A tryptophan, the only one in the target, sits at one edge of a largely helical binding site on Cmr5, an archaeal protein associated with type III-B CRISPR systems. The binder is a 68-residue minibinder that meets this site mainly with two helices.

Target sequence: MQSFSKILLNKQYARIGDGVSNLIYSLALFTATGEVKKTKLPGSILATALKASGLRSRLPSRQDKYGLSDAAEALIGYAWLKGKIEIKDVAISIASLINSKVPLKDNFENLVLGFTLLLKKVVEELSKEVE

Starting design: QASRFADGNPEYLRLYRQLLRRLKAARKAIAKGPDDDDDDDDFIEQVMEATDNFFREVDRIRRERRRQ

Predicted starting complex, target first:
């Protein structure tokens, strides 16, 4: 069984997770606001969500070789490859937290919460496989 | 009060199912061919293309409905 630290540092999972997380974000925005376009998820949201989920302690202390947003993407990519997340269900959950009556820039904390809950759910699901 | 995925619109849901099929095919392909790092780049390009196509088609449908 791969450790969480090994998954979080995997560059291939991070590349897969980049694509998956941008799709989740774009579908969540589409669902919540009706905005119809592919949208790149800001790395600051993922980095903040990784810290809020308690996963920062699973990473090396050095930051020059590793990004927090890359770690979050790696976990998301791995979970998607293993069939532990459904993109539609996650997009709906995150969309429910978006305040569609304010500009997107004012939804930072709502988006951080949504991705924090996603990361926590992924950790929980992967921990069940260890058992 | 909660938003429905794709407003429950049957045309958008059909387009999403097409997108999902392409994503599942790409996932299955990468799982079967672990021998080449370039497979990850091909996967990412396929995901990006499928995503772009989905939003382009949704946008086209919306524009056509506004013109009526």
């Amino acid at each position: 069984m791969q450790s969480f630290s090994k998954i979080l540092l995997n560059k291939q999972y991070a590349r897969i997770g980049d694509g998956v997380s941008n799709l989740i974000y774009s579908l969540a925005l589409f669902t919540a606001t009706g905005e119809v376009k592919k949208t790149k998820l800001p790395g600051s949201i993922l980095a903040t969500a990784l810290k809020a989920s308690g996963l920062r302690s699973r990473l090396p202390s050095r930051q020059d070789k590793y990004g927090l947003s890359d770690a979050a993407e790696a976990l998301i990519g791995y979970a998607w490859l293993k069939g532990k997340i459904e993109i539609k269900d996650v997009a709906i959950s995150i969309a429910s937290l978006i305040n569609s009556k304010v500009p997107l820039k004012d939804n930072f904390e709502n988006l951080v919460l949504g991705f924090t809950l996603l990361l926590k759910k992924v950790v929980e699901e992967l921990s069940k496989e260890v058992e | 009060q909660a938003s429905r995925f794709a407003d429950g619109n049957p045309e958008y849901l059909r387009l999403y199912r097409q997108l999902l099929r392409r994503l599942k095919a790409a996932r299955k392909a990468i799982a079967k061919g672990p021998d080449d790092d370039d497979d990850d780049d091909d996967f990412i390009e396929q995901v990006m293309e499928a995503t772009d196509n989905f939003f382009r088609e949704v946008d086209r449908i919306r524009r056509e409905r506004r013109r009526q």

Every structure and binding effect described here is a computational prediction, not a measurement. Each design mutates the current lead, the best binder so far, beginning with the starting design.

## Design 1: F54W

Does the F54W variant hold the target more tightly?

Prediction: Seemingly not; its grip stays similar. Phe54, in the binder's second helix, rests against target Leu27. Tryptophan keeps that contact and reaches target Phe30, while binder Tyr16 also meets Leu27. The larger ring appears to fit without adding much, and the lead is unchanged.

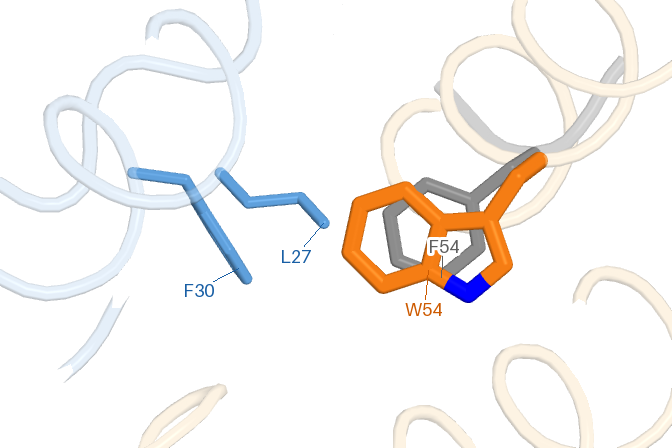
F54W beside target Leu27 and Phe30, with the old side chain gray, the new one orange and target residues blue. The close-ups each come from a single predicted structure, whose polar contacts are dashed; a bond that most other predictions lack is treated as absent in the text.

## Design 2: R62Y

Would R62Y be expected to raise or lower binding?

Prediction: Lower it sharply, most likely. Arg62, late in the second helix, hydrogen-bonds to the backbone of target Gly34 and lies against Gly34 and Val36. The variant cannot be placed reliably on the target and is dropped. A rigid ring may be unable to reach this loop as flexible arginine does.

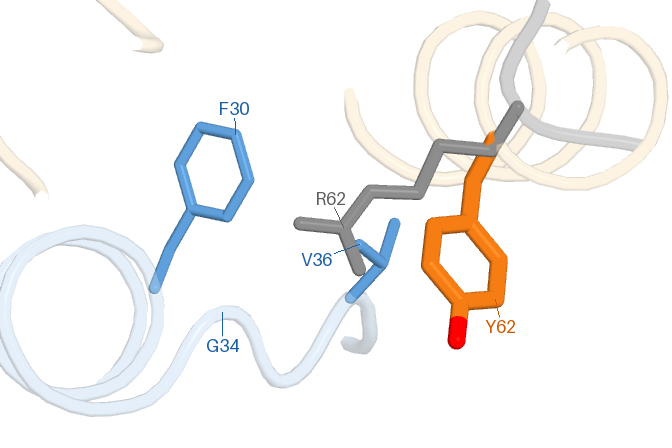
R62Y laid onto the earlier pose, with target Phe30, Gly34 and Val36.

## Design 3: L23A

Gain, loss or no change from L23A?

Prediction: A large loss. The binder's Leu23, in its first helix, only grazes the target's Leu23, Trp80 and Ile87, yet alanine leaves no dependable binding arrangement. Such light contacts hardly explain the result; leucine may also support the binder's own fold. It stays.

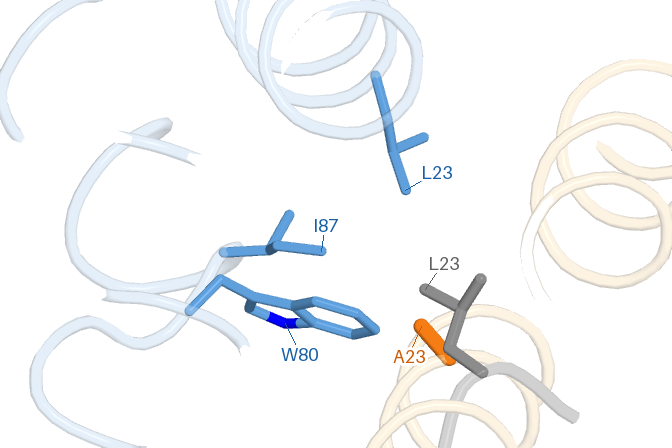
L23A with the target's Leu23, Trp80 and Ile87.

## Design 4: A31L

Is A31L a help, a hindrance or neither?

Prediction: A help. Ala31, in the first helix, has no lasting contact with the target. Leucine brushes target Leu81, and binder Tyr16 gains contact with target Leu27. Extending the nonpolar surface may contribute, though the new touch is faint. This becomes the current lead.

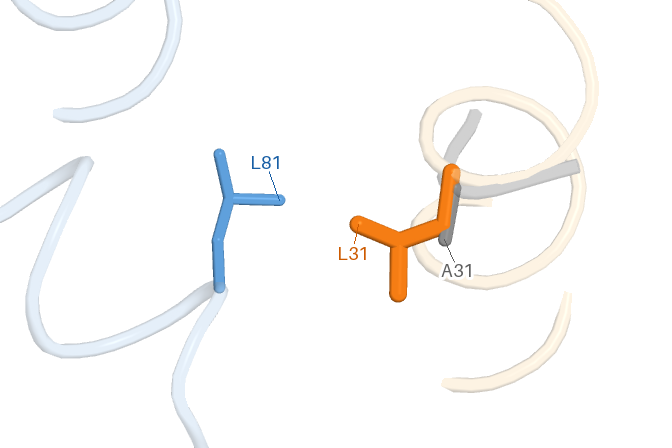
A31L next to target Leu81.

## Design 5: F5M

Is binding impaired by F5M?

Prediction: Yes, severely. Phe5, in the binder's N-terminal loop, nestles against target Leu27, Lys88 and Ile92. With methionine, the placement of the binder becomes uncertain. A flat, rigid ring probably anchors this loop better than a flexible chain, and Phe5 is retained.

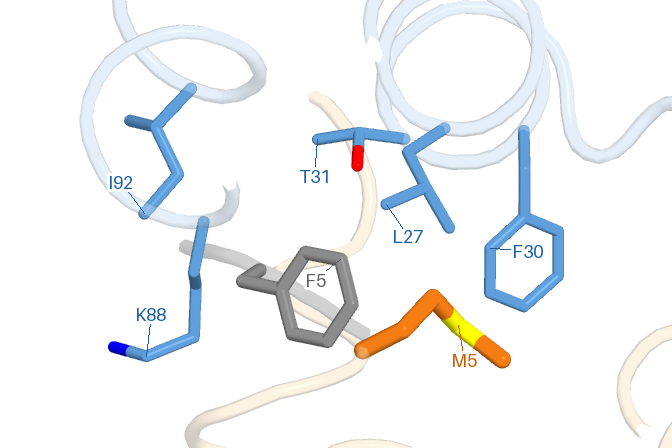
F5M laid onto the earlier pose, with target Leu27, Phe30, Thr31, Lys88 and Ile92.

## Design 6: R62Y

With Leu31 in the binder, does R62Y tighten its hold?

Prediction: Seemingly not; its grip loosens greatly. In this lead, Arg62 still bonds to the target's Gly34 backbone and touches Val36. Tyrosine again yields no trustworthy model of the complex, so arginine remains.

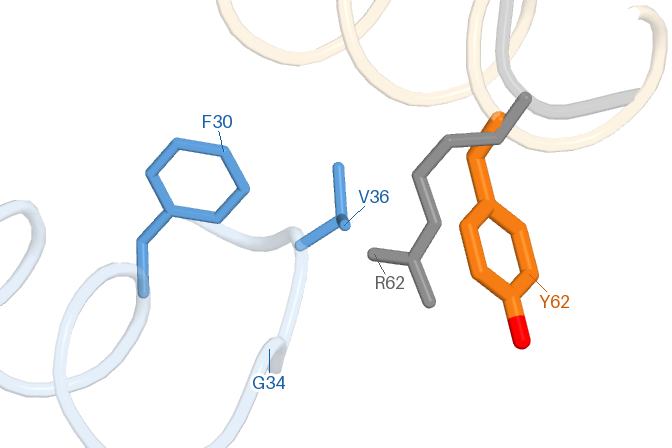
R62Y laid onto the earlier pose, near target Phe30, Gly34 and Val36.

## Design 7: D40N

Should D40N raise or lower binding relative to the current lead?

Prediction: Neither; binding would likely stay about the same. Asp40, in the second helix, touches and hydrogen-bonds to target Gln12. Asparagine does both as well, suggesting that the negative charge is dispensable. The lead stands.

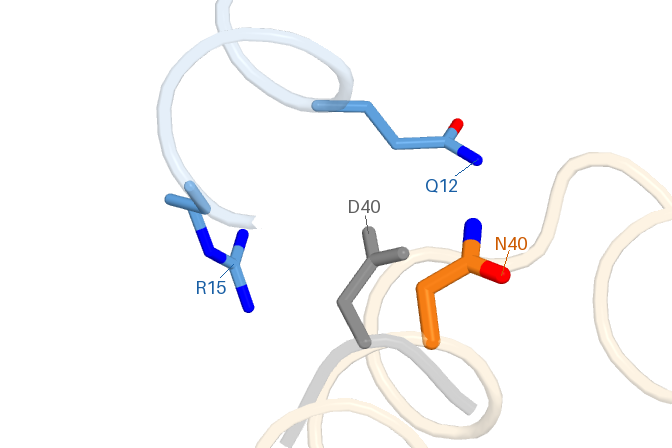
D40N with target Gln12 and Arg15.

## Design 8: R62F

Does R62F bring a gain, a loss or no change?

Prediction: A loss. Phenylalanine keeps the contact with target Val36 but cannot hydrogen-bond to Gly34. The binder shifts: its Asn9 meets target Phe30 and its Tyr12 reaches Ser26 and Val36, but its Tyr16 leaves target Lys88 and its Phe5 leaves Ile92. Arginine's backbone bond may help hold the whole binder in register, and Arg62 is kept.

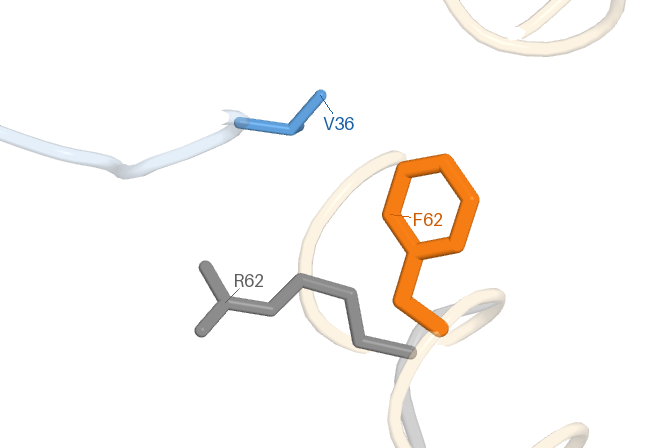
R62F with target Val36, the old binder laid onto the new pose.

## Design 9: R27V

What is the verdict on R27V: help, hindrance or neither?

Prediction: Neither, really. Arg27, in the first helix, bonds to the backbone of target Trp80 and leans on Trp80 and Leu81. Valine gives up the bond and touches target Ile16 and Trp80. The binder's N-terminal loop gains contact with target Phe30, while its Asp40 loses target Gln12. These exchanges may roughly cancel, and the lead is unchanged.

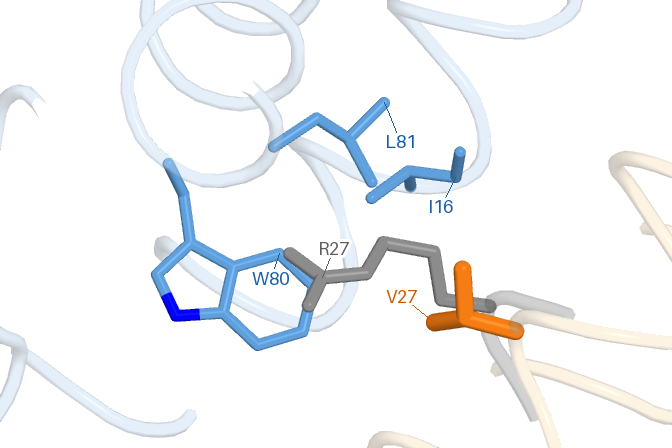
R27V with target Ile16, Trp80 and Leu81, the old binder laid onto the new pose.

## Design 10: F54M

Does F54M impair binding?

Prediction: Yes, badly. Methionine loses the ring's contact with target Leu27 and merely skims target Leu23. The binder moves, and despite new contacts elsewhere, its Asp40, Val47 and Thr51 part from target Gln12, Gly19 and Leu23, respectively. Since tryptophan is tolerated, aromatic bulk seems to seat this helix. Phe54 stays.

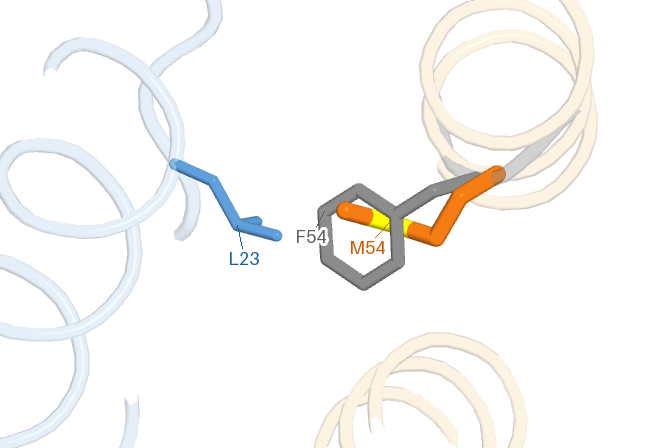
F54M with target Leu23, the old binder laid onto the new pose.

## Design 11: D40Y

Does the D40Y variant grip the target more firmly?

Prediction: Seemingly yes. Tyrosine gives up aspartate's hydrogen bond to target Gln12, but still lies against that residue and adds Ile16. Its ring probably covers nonpolar surface that the shorter aspartate and asparagine do not reach. This is the new lead.

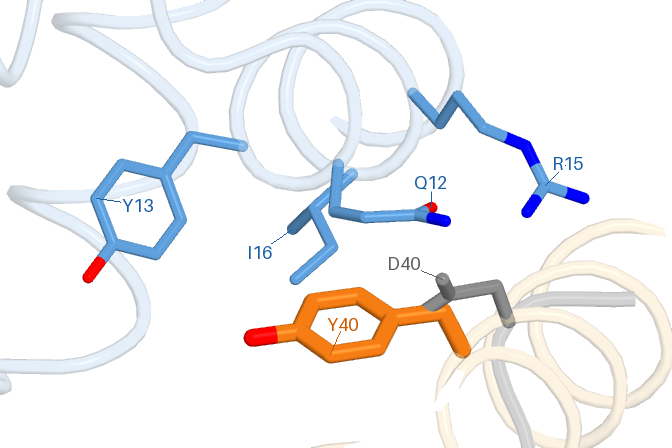
D40Y among target Gln12, Tyr13, Arg15 and Ile16.

## Design 12: F5M

Alongside binder Tyr40, would F5M raise or lower binding?

Prediction: Lower it greatly, most likely. Methionine leaves the Leu27, Lys88 and Ile92 patch of the target for Phe30 and Thr31. Binder Arg27 gains a salt bridge to target Glu86, but binder Tyr16 and Asp37 lose their hydrogen bonds to target Lys88 and Gln12. The disturbance spreads well beyond the loop, and the mutation is dropped.

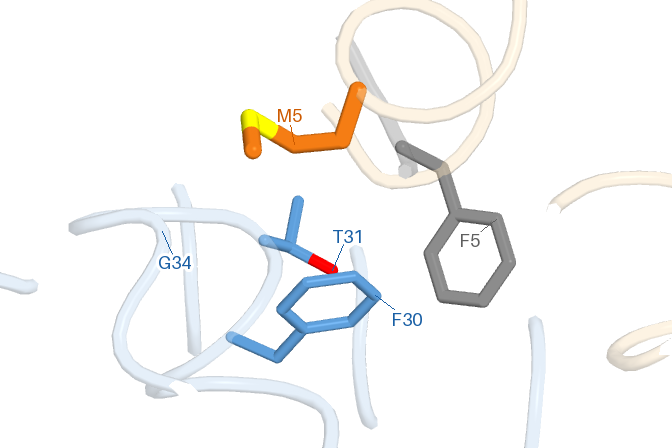
F5M with target Phe30, Thr31 and Gly34, the old binder laid onto the new pose.

## Design 13: I30L

Gain, loss or no change with I30L?

Prediction: Essentially no change. Ile30, in the first helix, now sits against target Leu81; leucine makes only glancing contact with Leu81 and Ile16. Binder Ile44 and Asp59 gain target Ile16 and Val36, while binder Phe55 loses target Phe30. Either isomer seems to serve, and the lead keeps isoleucine.

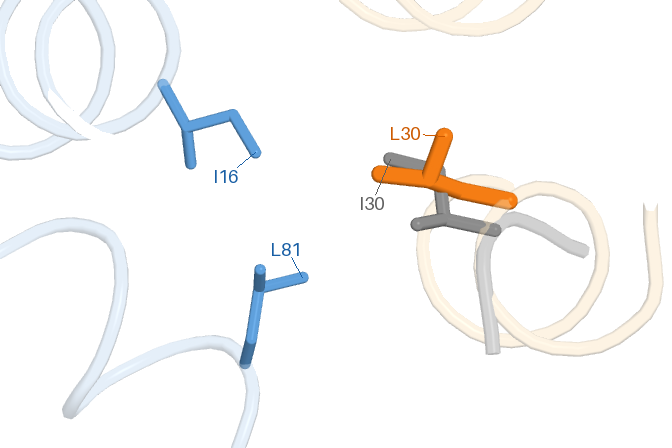
I30L near target Ile16 and Leu81.

## Design 14: L20M+D59R

Would you call L20M+D59R a help, a hindrance or neither?

Prediction: A help. In the first helix, Leu20 grazes target Trp80, whereas methionine settles against Ile87. In the second, Asp59 hardly reaches target Val36, whereas arginine lies along it and bonds to its backbone. Binder Phe43 also gains target Val20, though binder Phe55 loses Leu27. Longer reach may help at both positions, but their effects cannot be separated. Both mutations enter the lead.

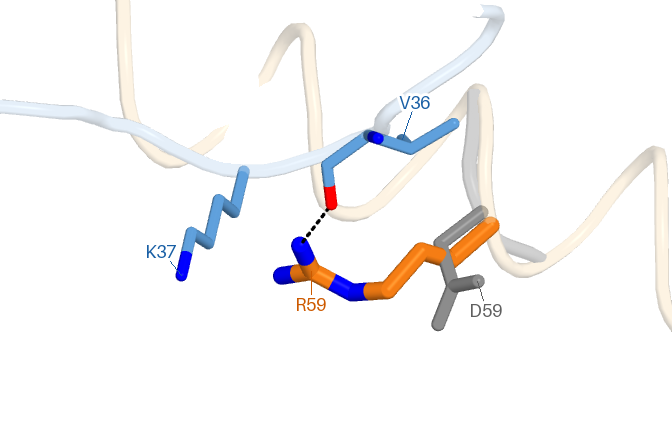
D59R with target Val36 and Lys37.

## Design 15: F5M+E45D

Is binding impaired by F5M+E45D?

Prediction: Yes, it is impaired. Met5 keeps target Leu27 and Lys88 and adds Phe30 and Thr31, but loses Ile92. Position 45, in the second helix, makes no steady target contact with either acid. Binder Tyr16, Ile30 and Phe43 lose target Leu27, Leu81 and Val20, respectively. Earlier designs cast suspicion on F5M, though E45D is untested alone. Neither is kept.

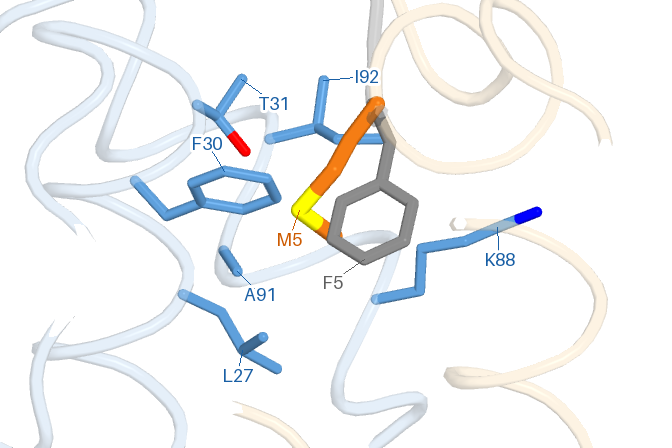
F5M with target Leu27, Phe30, Thr31, Lys88, Ala91 and Ile92.

## Design 16: F5M+A50I

Does the F5M+A50I variant hold on more tightly?

Prediction: Seemingly not; its grip loosens markedly. Met5 retains only target Leu27, and position 50, in the second helix, stays off the target as alanine or isoleucine. New contacts appear, including the salt bridge from binder Arg27 to target Glu86, but binder Tyr16 loses its bond to target Lys88, and binder Leu23 and Ile30 leave target Trp80 and Leu81. F5M could account for this, but the share of A50I is unknown. Both are dropped.

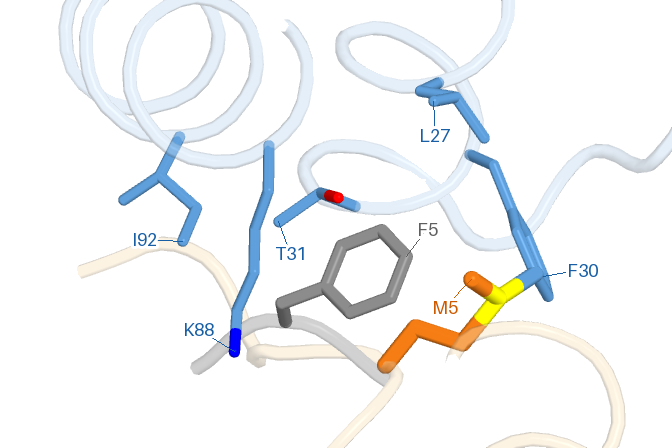
F5M with target Leu27, Phe30, Thr31, Lys88 and Ile92.

## The final design

The best design overall is Design 14, carrying L20M+A31L+D40Y+D59R. It is predicted to bind far better than the starting design, with a confidently modelled interface.

Final sequence: QASRFADGNPEYLRLYRQLMRRLKAARKAILKGPDDDDDYDDFIEQVMEATDNFFREVRRIRRERRRQ

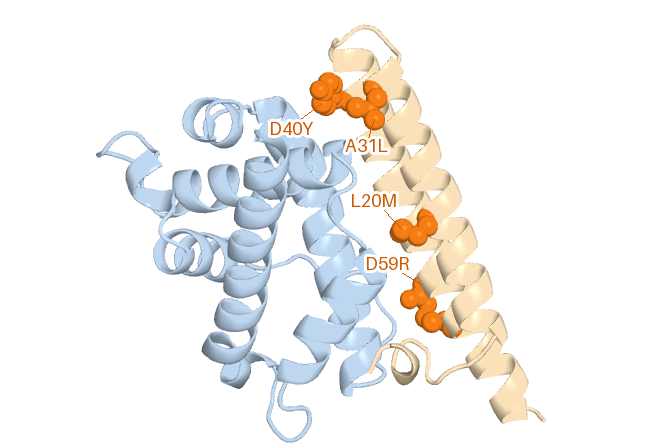
The final complex, with the target pale blue, the binder pale orange and side chains that differ from the start as orange spheres.

## What this target wants

The predictions favor aromatic rings around the target's Leu27: phenylalanine at binder position 5, also reaching target Lys88 and Ile92, and phenylalanine or tryptophan at 54. At binder position 40, they prefer tyrosine against target Gln12 and Ile16 to a small polar side chain.

Near target Trp80, Leu81 and Ile87, they favor leucine at binder positions 23 and 31, while positions 27 and 30 tolerate the substitutions tried. At the target's Gly34 to Val36 loop, they favor binder Arg62, which reaches the backbone. Binder Arg59 and Met20 are supported only as a pair.

The modelled interface also includes binder Tyr12, Tyr16, Phe43 and Phe55, and salt bridges from binder Asp41 and Asp52 to target Arg15 and Lys38, none of them tested by mutation. In the binder, the predictions argue against methionine at 5 or 54, alanine at 23, and tyrosine or phenylalanine at 62.